# Designing a minibinder against a Flavobacterium tissue inhibitor of metalloproteinase

The target is a tissue inhibitor of metalloproteinase from Flavobacterium, possibly a single domain of it.

Target sequence: MKNTIYTLFVLFSLSIFGQTEKFKKDFRIDLLTIEKNTKDTLIGTFTEVYSGNKRIQAKCCSDFNGIDIFYLNPKDIVDNTIYMKFYARKCKPFKKKFIIKSDLKTTIYLSYGKTDYNTKKDDFLMMFKMLNIERDTFKCGTVD

Starting binder sequence: SAQKVMDLIRWLLANHPIETEDDRDFHQVLRAILKQLEEAEQIEDEEKRRDAEQFLKDVFIMALRVLFGEKGEEYVAQIN

Folding the sequences together gives this model.
């Protein structure tokens, strides 16, 4: 009984937050990511959004339908211009410029090909990029 | 919740040994996520804070799946 009550509160709270706060103040970005030739929906895509010289958004990971929804604060956008960079496993990285004055719903086409995601090691390199950190180089014998 | 993620990260950092280069990368990812979750607690805007926490949780889930494969789903269940 006690655990059921907590579960209901958590689910209800998440529903309310997801609906009310994001739709009223920000631009909604609704992306479908597809492989260009096979029409495969691409799961687990990583998207970076830049405006000016700053990364204003980073979003992982598209759902099982290849859909990703996130929100941009207009205060972070310079000259109504954003650049999105898209990364998916086995796909060539892709960059696209958008002029954004309202909500955006669009399909992003990526291509299988040469990628930074050739091996499991590449997955960790992508995670370093997601976290905006550099991979540690091993420094043997250094005294600080 | 973010606390569950941080608790599991701390446990993994203490208990998962570093035997391979992948283990080393995994530990670095976990330390970075933990640090960024701690920084996210200071974000005043609730919407931005929740987005940051969800992003970091998603990266952690990716790290679990990459390192552990199917066994990683056992850890994912603990934080959902």
């Amino acid at each position: 009984m006690k655990n059921t009550i907590y579960t209901l509160f958590v689910l209800f709270s998440l529903s309310i937050f997801g609906q009310t706060e994001k739709f009223k103040k920000d631009f909604r970005i609704d992306l479908l990511t597809i492989e260009k030739n096979t029409k495969d929906t691409l799961i687990g895509t990583f998207t970076e959004v830049y405006s000016g010289n700053k990364r204003i958004q980073a979003k992982c990971c598209s759902d099982f339908n290849g859909i990703d929804i996130f929100y941009l604060n207009p205060k972070d956008i310079v000259d109504n211009t954003i650049y999105m960079k898209f990364y998916a496993r086995k796909c060539k990285p892709f960059k696209k410029k958008f002029i954004i004055k309202s909500d955006l719903k669009t399909t992003i086409y990526l291509s299988y090909g040469k990628t930074d995601y050739n091996t499991k090691k590449d997955d960790f390199l992508m995670m370093f990029k997601m976290l905006n950190i550099e991979r540690d180089t091993f420094k043997c014998g250094t005294v600080d | 919740s973010a606390q569950k993620v941080m608790d599991l990260i701390r446990w993994l950092l203490a208990n998962h040994p570093i035997e391979t280069e992948d283990d080393r990368d995994f530990h670095q990812v976990l330390r970075a996520i933990l640090k960024q979750l701690e920084e996210a607690e200071q974000i005043e805007d609730e919407e931005k804070r929740r987005d940051a926490e969800q992003f970091l949780k998603d990266v952690f889930i990716m790290a679990l799946r990459v390192l552990f494969g199917e066994k990683g789903e056992e850890y994912v269940a603990q934080i959902n």

Every structure and binding outcome described here comes from computation, not from experiment.

## D51Q

What happens when binder D51, a third-helix residue with no lasting target contact, becomes glutamine?

The replacement is predicted to be neutral, so the starting sequence remains the working design. Q51 only grazes target Q57 and Y71, apparently too lightly to matter.

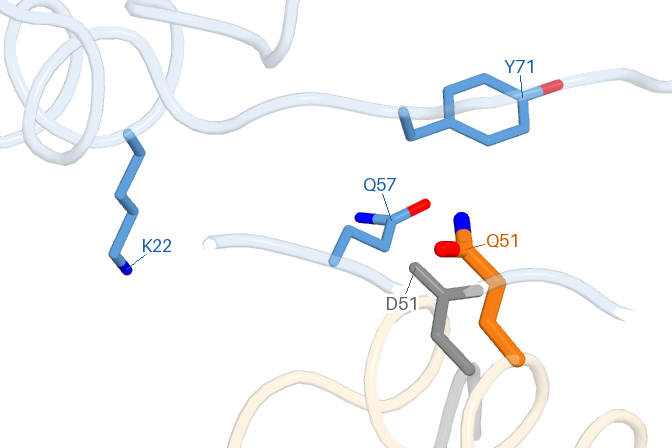
D51Q near target K22, Q57 and Y71, with the old side chain gray, the new one orange and target residues blue. These views use one predicted model apiece and draw its polar contacts as dashes; a bond that most other predictions lack is treated as absent in the text.

## D51Q and D58N

What if D51Q is paired with a replacement at binder D58, which brushes target K59 and C60?

Predicted binding is stronger, and this mutant becomes the working design. The binder shifts, N58 rests against target C60 and hydrogen-bonds to its backbone, and Q51 bonds to target Q57. Since D51Q alone was neutral, D58N probably drives the gain, perhaps because an amide can donate a hydrogen bond where a carboxylate cannot.

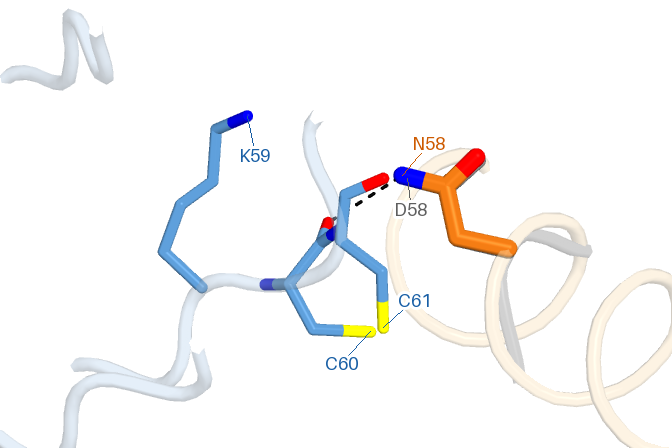
D58N beside target K59, C60 and C61.

## R24S

Does it matter if binder R24, on the second helix and without a steady target partner, shrinks to serine?

The replacement is predicted to be beneficial and is carried forward. S24 lies against target F138. Removing a long, charged side chain may let this target loop approach more comfortably.

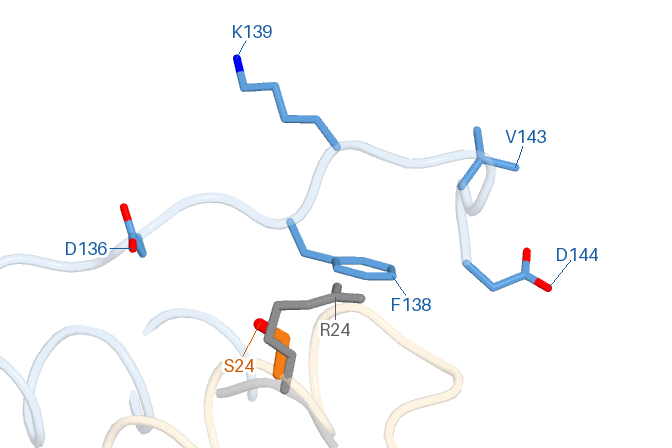
R24S with target D136, F138, K139, V143 and D144.

## I33M, Q51H and V66E

How does the binder respond to replacing I33, which meets target L131, Q51, now only skimming target Q57 and Y71, and V66, which lies against target K120, D123, F124 and M127?

The predicted loss is large, and the working design stands. No reliable bound arrangement emerges, so the new contacts are unknown. V66E is a plausible culprit, putting a negative charge beside target D123 and hydrophobic side chains, but this mutant cannot separate the replacements.

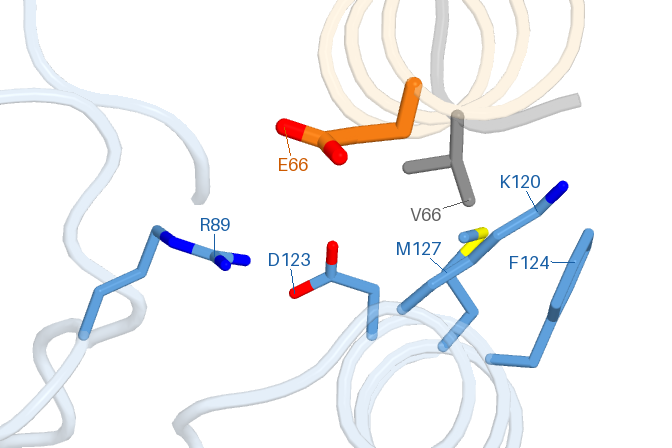
V66E laid onto the earlier design's pose, with target K120, D123, F124 and M127.

## D25S and F55M

Binder D25 forms a salt bridge with target R135 and touches F124 and F128, while binder F55 nestles among target F46, A58, K59, C60 and M130. What follows from replacing both?

Predicted binding is much weaker, and neither replacement is kept. S25 trades the salt bridge for a hydrogen bond to R135, and M55 makes only faint contacts. Lost charge pairing, lost aromatic packing or both could be responsible.

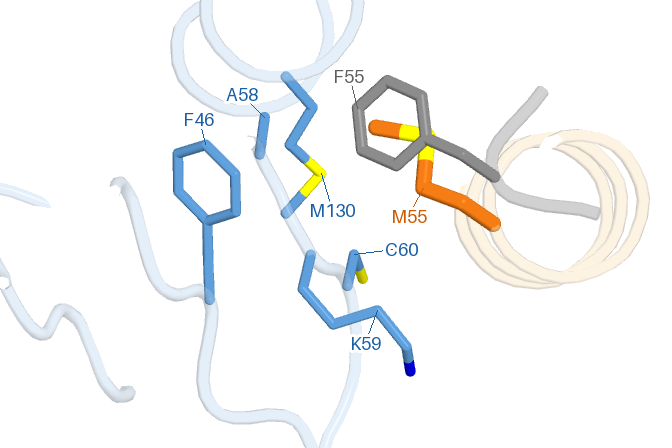
F55M among target F46, A58, K59, C60 and M130.

## Q36E, F55H and M62Y

Binder Q36 hydrogen-bonds to the backbone of target L131, and binder M62 sits against target D123, M127 and M130. What if they change along with F55 in its pocket?

The combination is predicted to be deleterious and is set aside. E36 loses the backbone bond. H55 bonds to the target's C60 backbone but leaves F46, A58 and M130. Y62 reaches target G44, F46 and C61 and bonds to Y117 and D123, while binder N58 loses its hold on C60. The new polar contacts apparently fail to repay those lost.

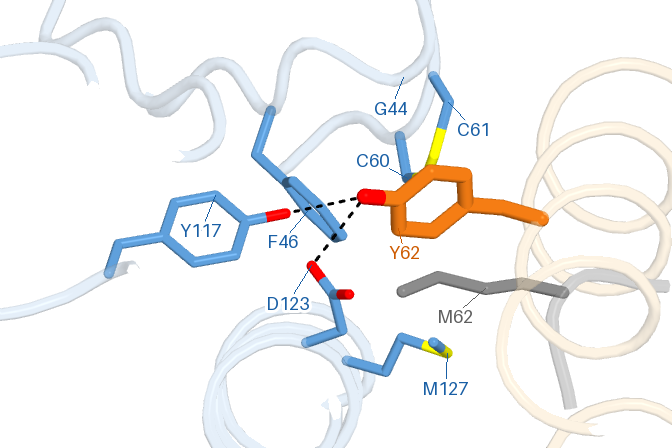
M62Y with target G44, F46, C60, C61, Y117, D123 and M127.

## E21R, Q51M and L67I

What comes of reversing the charge of binder E21, salt-bridged to target K121 and R135, while replacing Q51 and L67, which lightly touch target Q57 and Y71, and F124, respectively?

A large predicted loss leaves the working design unchanged. I67 meets F124 more fully, and M51 just grazes Q57. R21 finds target F138 and the D136 backbone, but gives up the salt bridges and brings positive charge close to R135. That reversal is the likeliest cause, though it is not tested alone.

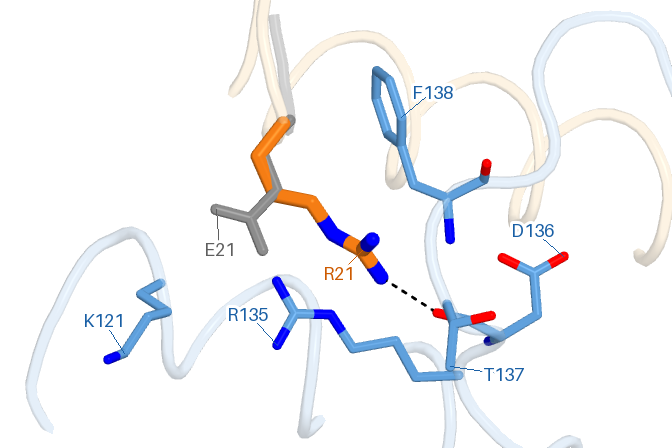
E21R near target K121, R135, D136 and F138.

## V29I, F55Q and M62Y

Binder V29 contacts target M127, F128 and L131. How does enlarging it fare alongside new side chains at F55 and M62, which both lean on target M130?

Predicted binding is weaker, so the mutant is dropped. I29 adds contact with target F124, but Q55 retains only K59. Y62 again extends toward target F46 and C61, and binder N58 again loses C60. Disruption around that pocket may outweigh anything isoleucine offers.

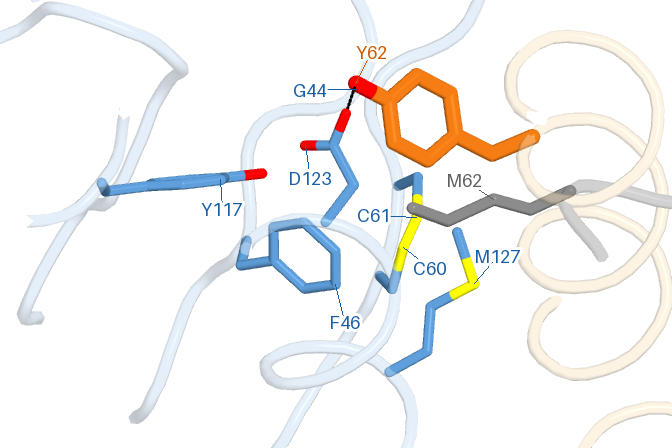
M62Y amid target G44, F46, C60, C61, Y117, D123 and M127.

## F26Y and F55S

What is the effect of adding a hydroxyl to binder F26, which rests on target F124, while exchanging the ring of F55, between target F46 and M130, for serine?

The pair is predicted to be strongly deleterious and is not retained. Y26 still meets F124. S55 only hydrogen-bonds to the target's C60 backbone, and binder N58 loses its contacts there. An emptied pocket is a reasonable explanation, although F26Y may contribute.

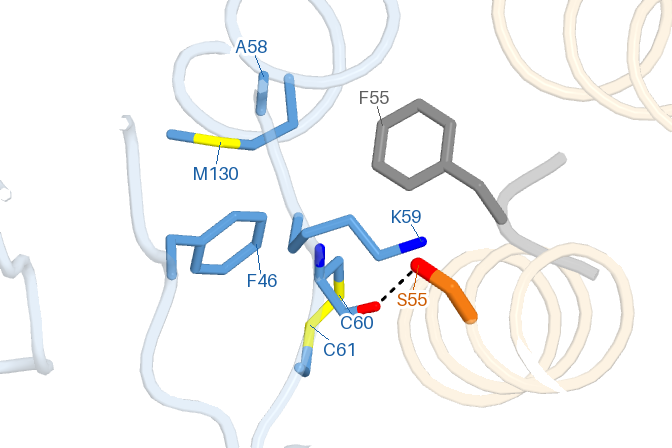
F55S with target F46, A58, K59, C60 and M130.

## N58D

Binder N58 touches target C60 and bonds to its backbone. What does restoring aspartate do?

Predicted binding becomes much weaker, so asparagine stays. D58 still touches C60, but the hydrogen bond disappears. This lone replacement supports the idea that the site wants a neutral hydrogen-bond donor.

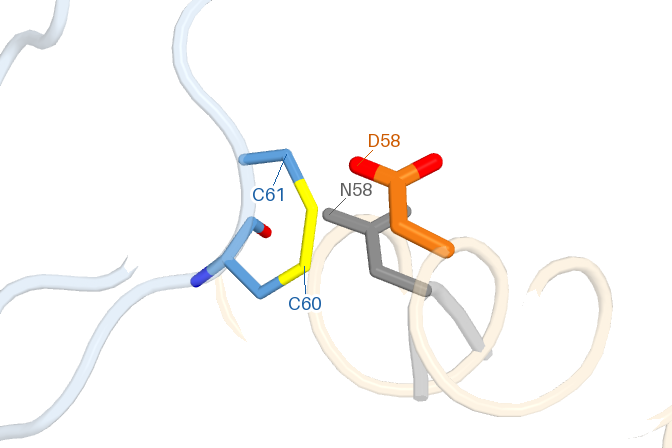
N58D beside target C60 and C61.

## V29T, Q36W and A63Y

What if binder V29, against target M127, F128 and L131, turns polar, while aromatic rings replace Q36, bonded to the L131 backbone, and A63, against M127?

The result is a large predicted loss, and the working design holds. The binder cannot be placed with confidence. Bulky rings may crowd the target helix, and threonine may suit its hydrophobic face poorly, but there are no contacts to confirm either idea.

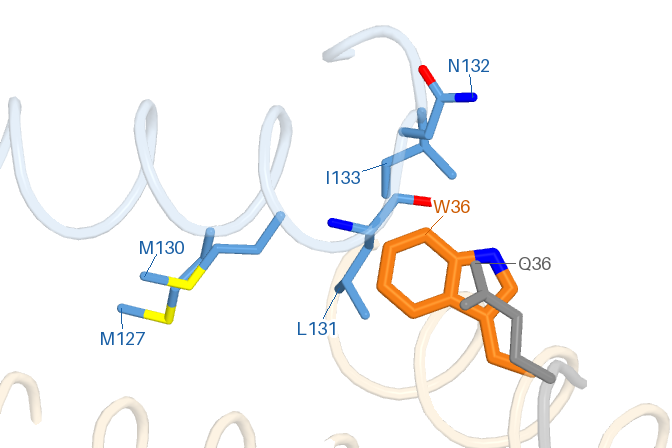
Q36W laid onto the earlier design's pose, with target M127, M130, L131, N132 and I133.

## D25S

What does serine do on its own in place of binder D25, the salt-bridge partner of target R135?

It is predicted to be strongly deleterious, and aspartate is kept. S25 still touches target F124 and F128 and hydrogen-bonds to R135, so the missing charge probably matters most. D25S could therefore explain the earlier loss with F55M, leaving methionine's effect unresolved.

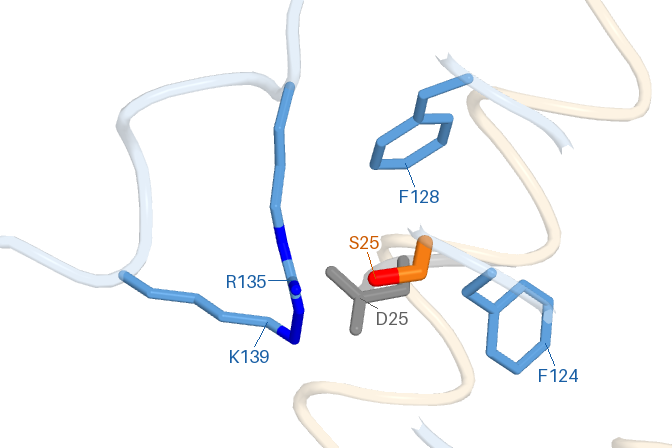
D25S with target F124, F128, R135 and K139.

## F26L and F55H

How does the binder fare with leucine for F26, on target F124, and histidine for F55, in the pocket lined by target F46 and M130?

A predicted loss means neither is adopted. L26 keeps contact with F124. H55 bonds to the target backbone at C60 and M130 but no longer reaches F46 or A58. Reduced hydrophobic coverage at either position could be the cause.

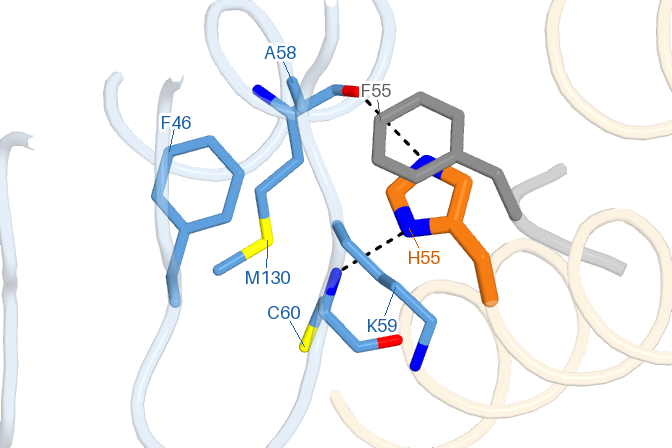
F55H among target F46, A58, K59, C60 and M130.

## E21W and D25Y

Binder E21 pairs with target K121 and R135, and D25 also pairs with R135. What happens when both become aromatic?

Predicted binding is far weaker, and both acids stay. W21 finds no stable partner, while Y25 lies against target F124, F128 and R135 without a salt bridge. Ring packing seems a poor substitute for charge pairing here.

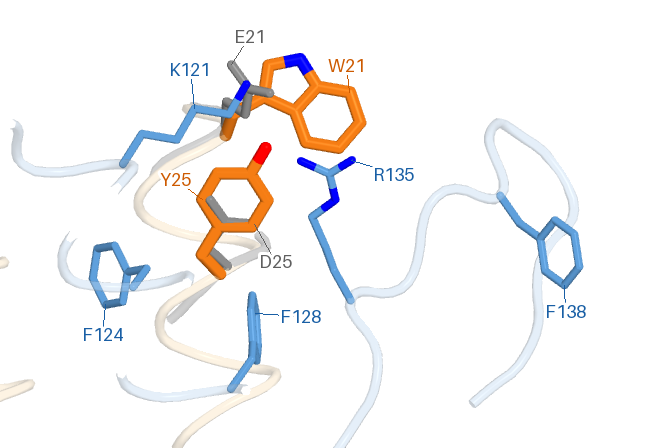
D25Y and E21W near target K121, F124, F128, R135 and F138.

## D22F, M62W and V66T

What about replacing binder D22, on target F124, M62, on target D123, M127 and M130, and V66, on target K120, D123, F124 and M127?

Together they bring a large predicted loss and are discarded. F22 adds target K120 and K121, and T66 keeps valine's partners. W62 reaches target G44, F46, C60 and C61 but leaves D123 and M130. The contacts do not clearly explain the outcome, though a displaced anchor at 62 or a buried hydroxyl at 66 might.

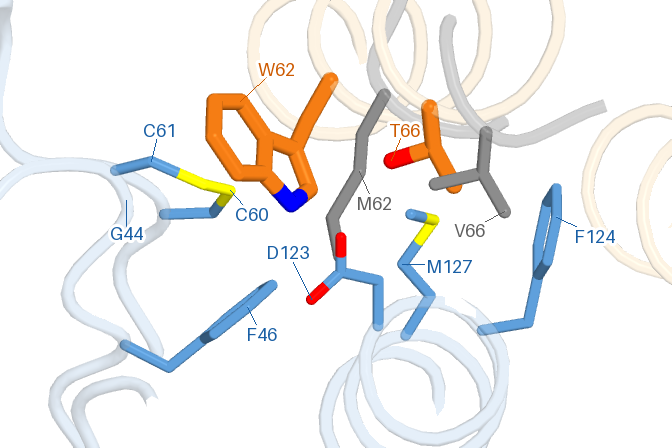
M62W and V66T with target G44, F46, C60, C61, D123, F124 and M127.

## S24A, V29I and G72A

Binder S24 touches target F138, V29 meets target M127, F128 and L131, and G72 in the fourth helix has no steady target contact. What does replacing them together do?

The mutant shows a predicted gain and becomes the working design. I29 extends to target F124, neither alanine holds a target contact, and binder D45 gains a hydrogen bond to target N73. Isoleucine may fill the interface better, and alanine favors helices, but the credit cannot be divided.

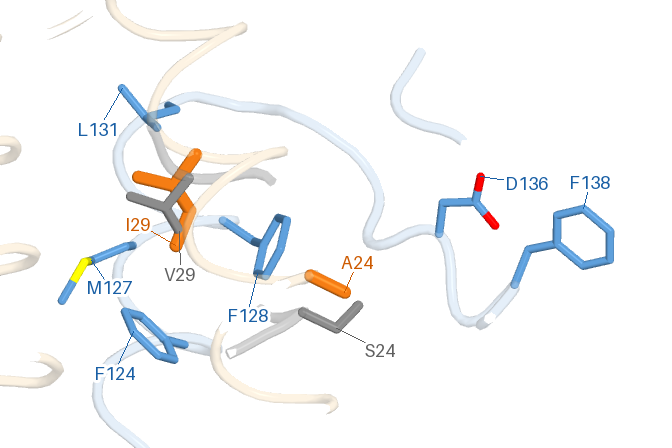
V29I and S24A with target F124, M127, F128, L131, D136 and F138.

## F26L

What does leucine alone do at binder F26, which lies against target F124?

The replacement is predicted to be strongly deleterious, so phenylalanine remains. L26 still touches F124, yet the distant bonds from binder D45 to target N73 and binder Q51 to target Q57 vanish. The ring may help seat the whole binder. F26L may also have contributed to the earlier loss with F55H.

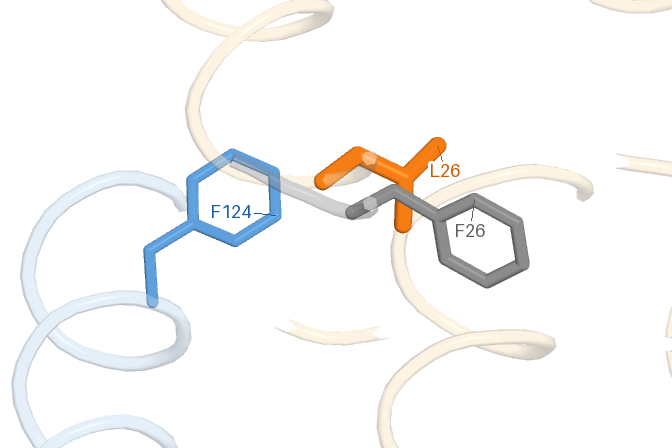
F26L beside target F124.

## I29V, E53Q and Q78M

Binder I29 spans target F124, M127, F128 and L131, whereas binder E53 and Q78 have no steady target partners. What follows when all are replaced?

Predicted binding is much weaker, and the working design is retained. V29 loses F124, Q53 and M78 make no lasting contact, and the bonds to target N73 and Q57 disappear. This fits a preference for isoleucine at 29, although the other replacements could act indirectly.

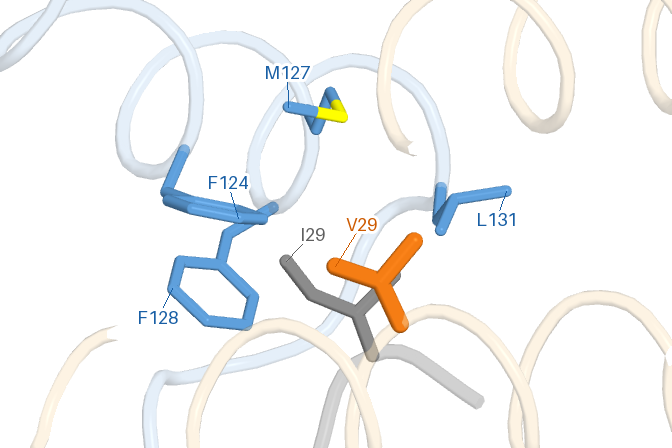
I29V with target F124, M127, F128 and L131.

## The resulting design

The best design overall is the mutant made with S24A, V29I and G72A. Relative to the start, it carries R24A, V29I, D51Q, D58N and G72A. Its predicted binding is much stronger, and its interface is modelled with confidence.

Final binder sequence: SAQKVMDLIRWLLANHPIETEDDADFHQILRAILKQLEEAEQIEDEEKRRQAEQFLKNVFIMALRVLFGEKAEEYVAQIN

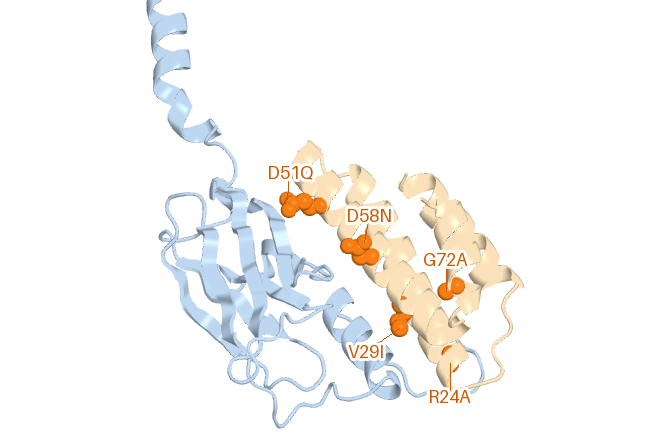
The final complex, with the target pale blue, the binder pale orange and side chains that differ from the start shown as orange spheres.

## What this target wants from a binder

The predictions favor hydrophobic coverage of the target helix bearing F124, M127, F128, M130 and L131. Binder F26, I29, I33, V59, M62, A63, V66 and L67 provide it. The evidence is clearest for keeping phenylalanine at 26, while isoleucine at 29 is supported only in combinations. Binder F55 fills the neighboring pocket by target F46, and every mutant replacing it fares worse in the predictions, though none changes it alone.

Around this core, the predictions favor aspartate at binder 25, and probably glutamate at 21, facing target R135. They also favor asparagine at 58 for the target's C60 backbone and a small residue at 24. Binder Q36 and Q51 supply further modelled hydrogen bonds.

The clearest things to avoid are removing the charge at 25, placing aspartate at 58 and substituting leucine at 26. On evidence from combined replacements, the predictions also disfavor positive charge at 21, polar side chains at 55 or 66, and bulky rings at 36, 62 or 63.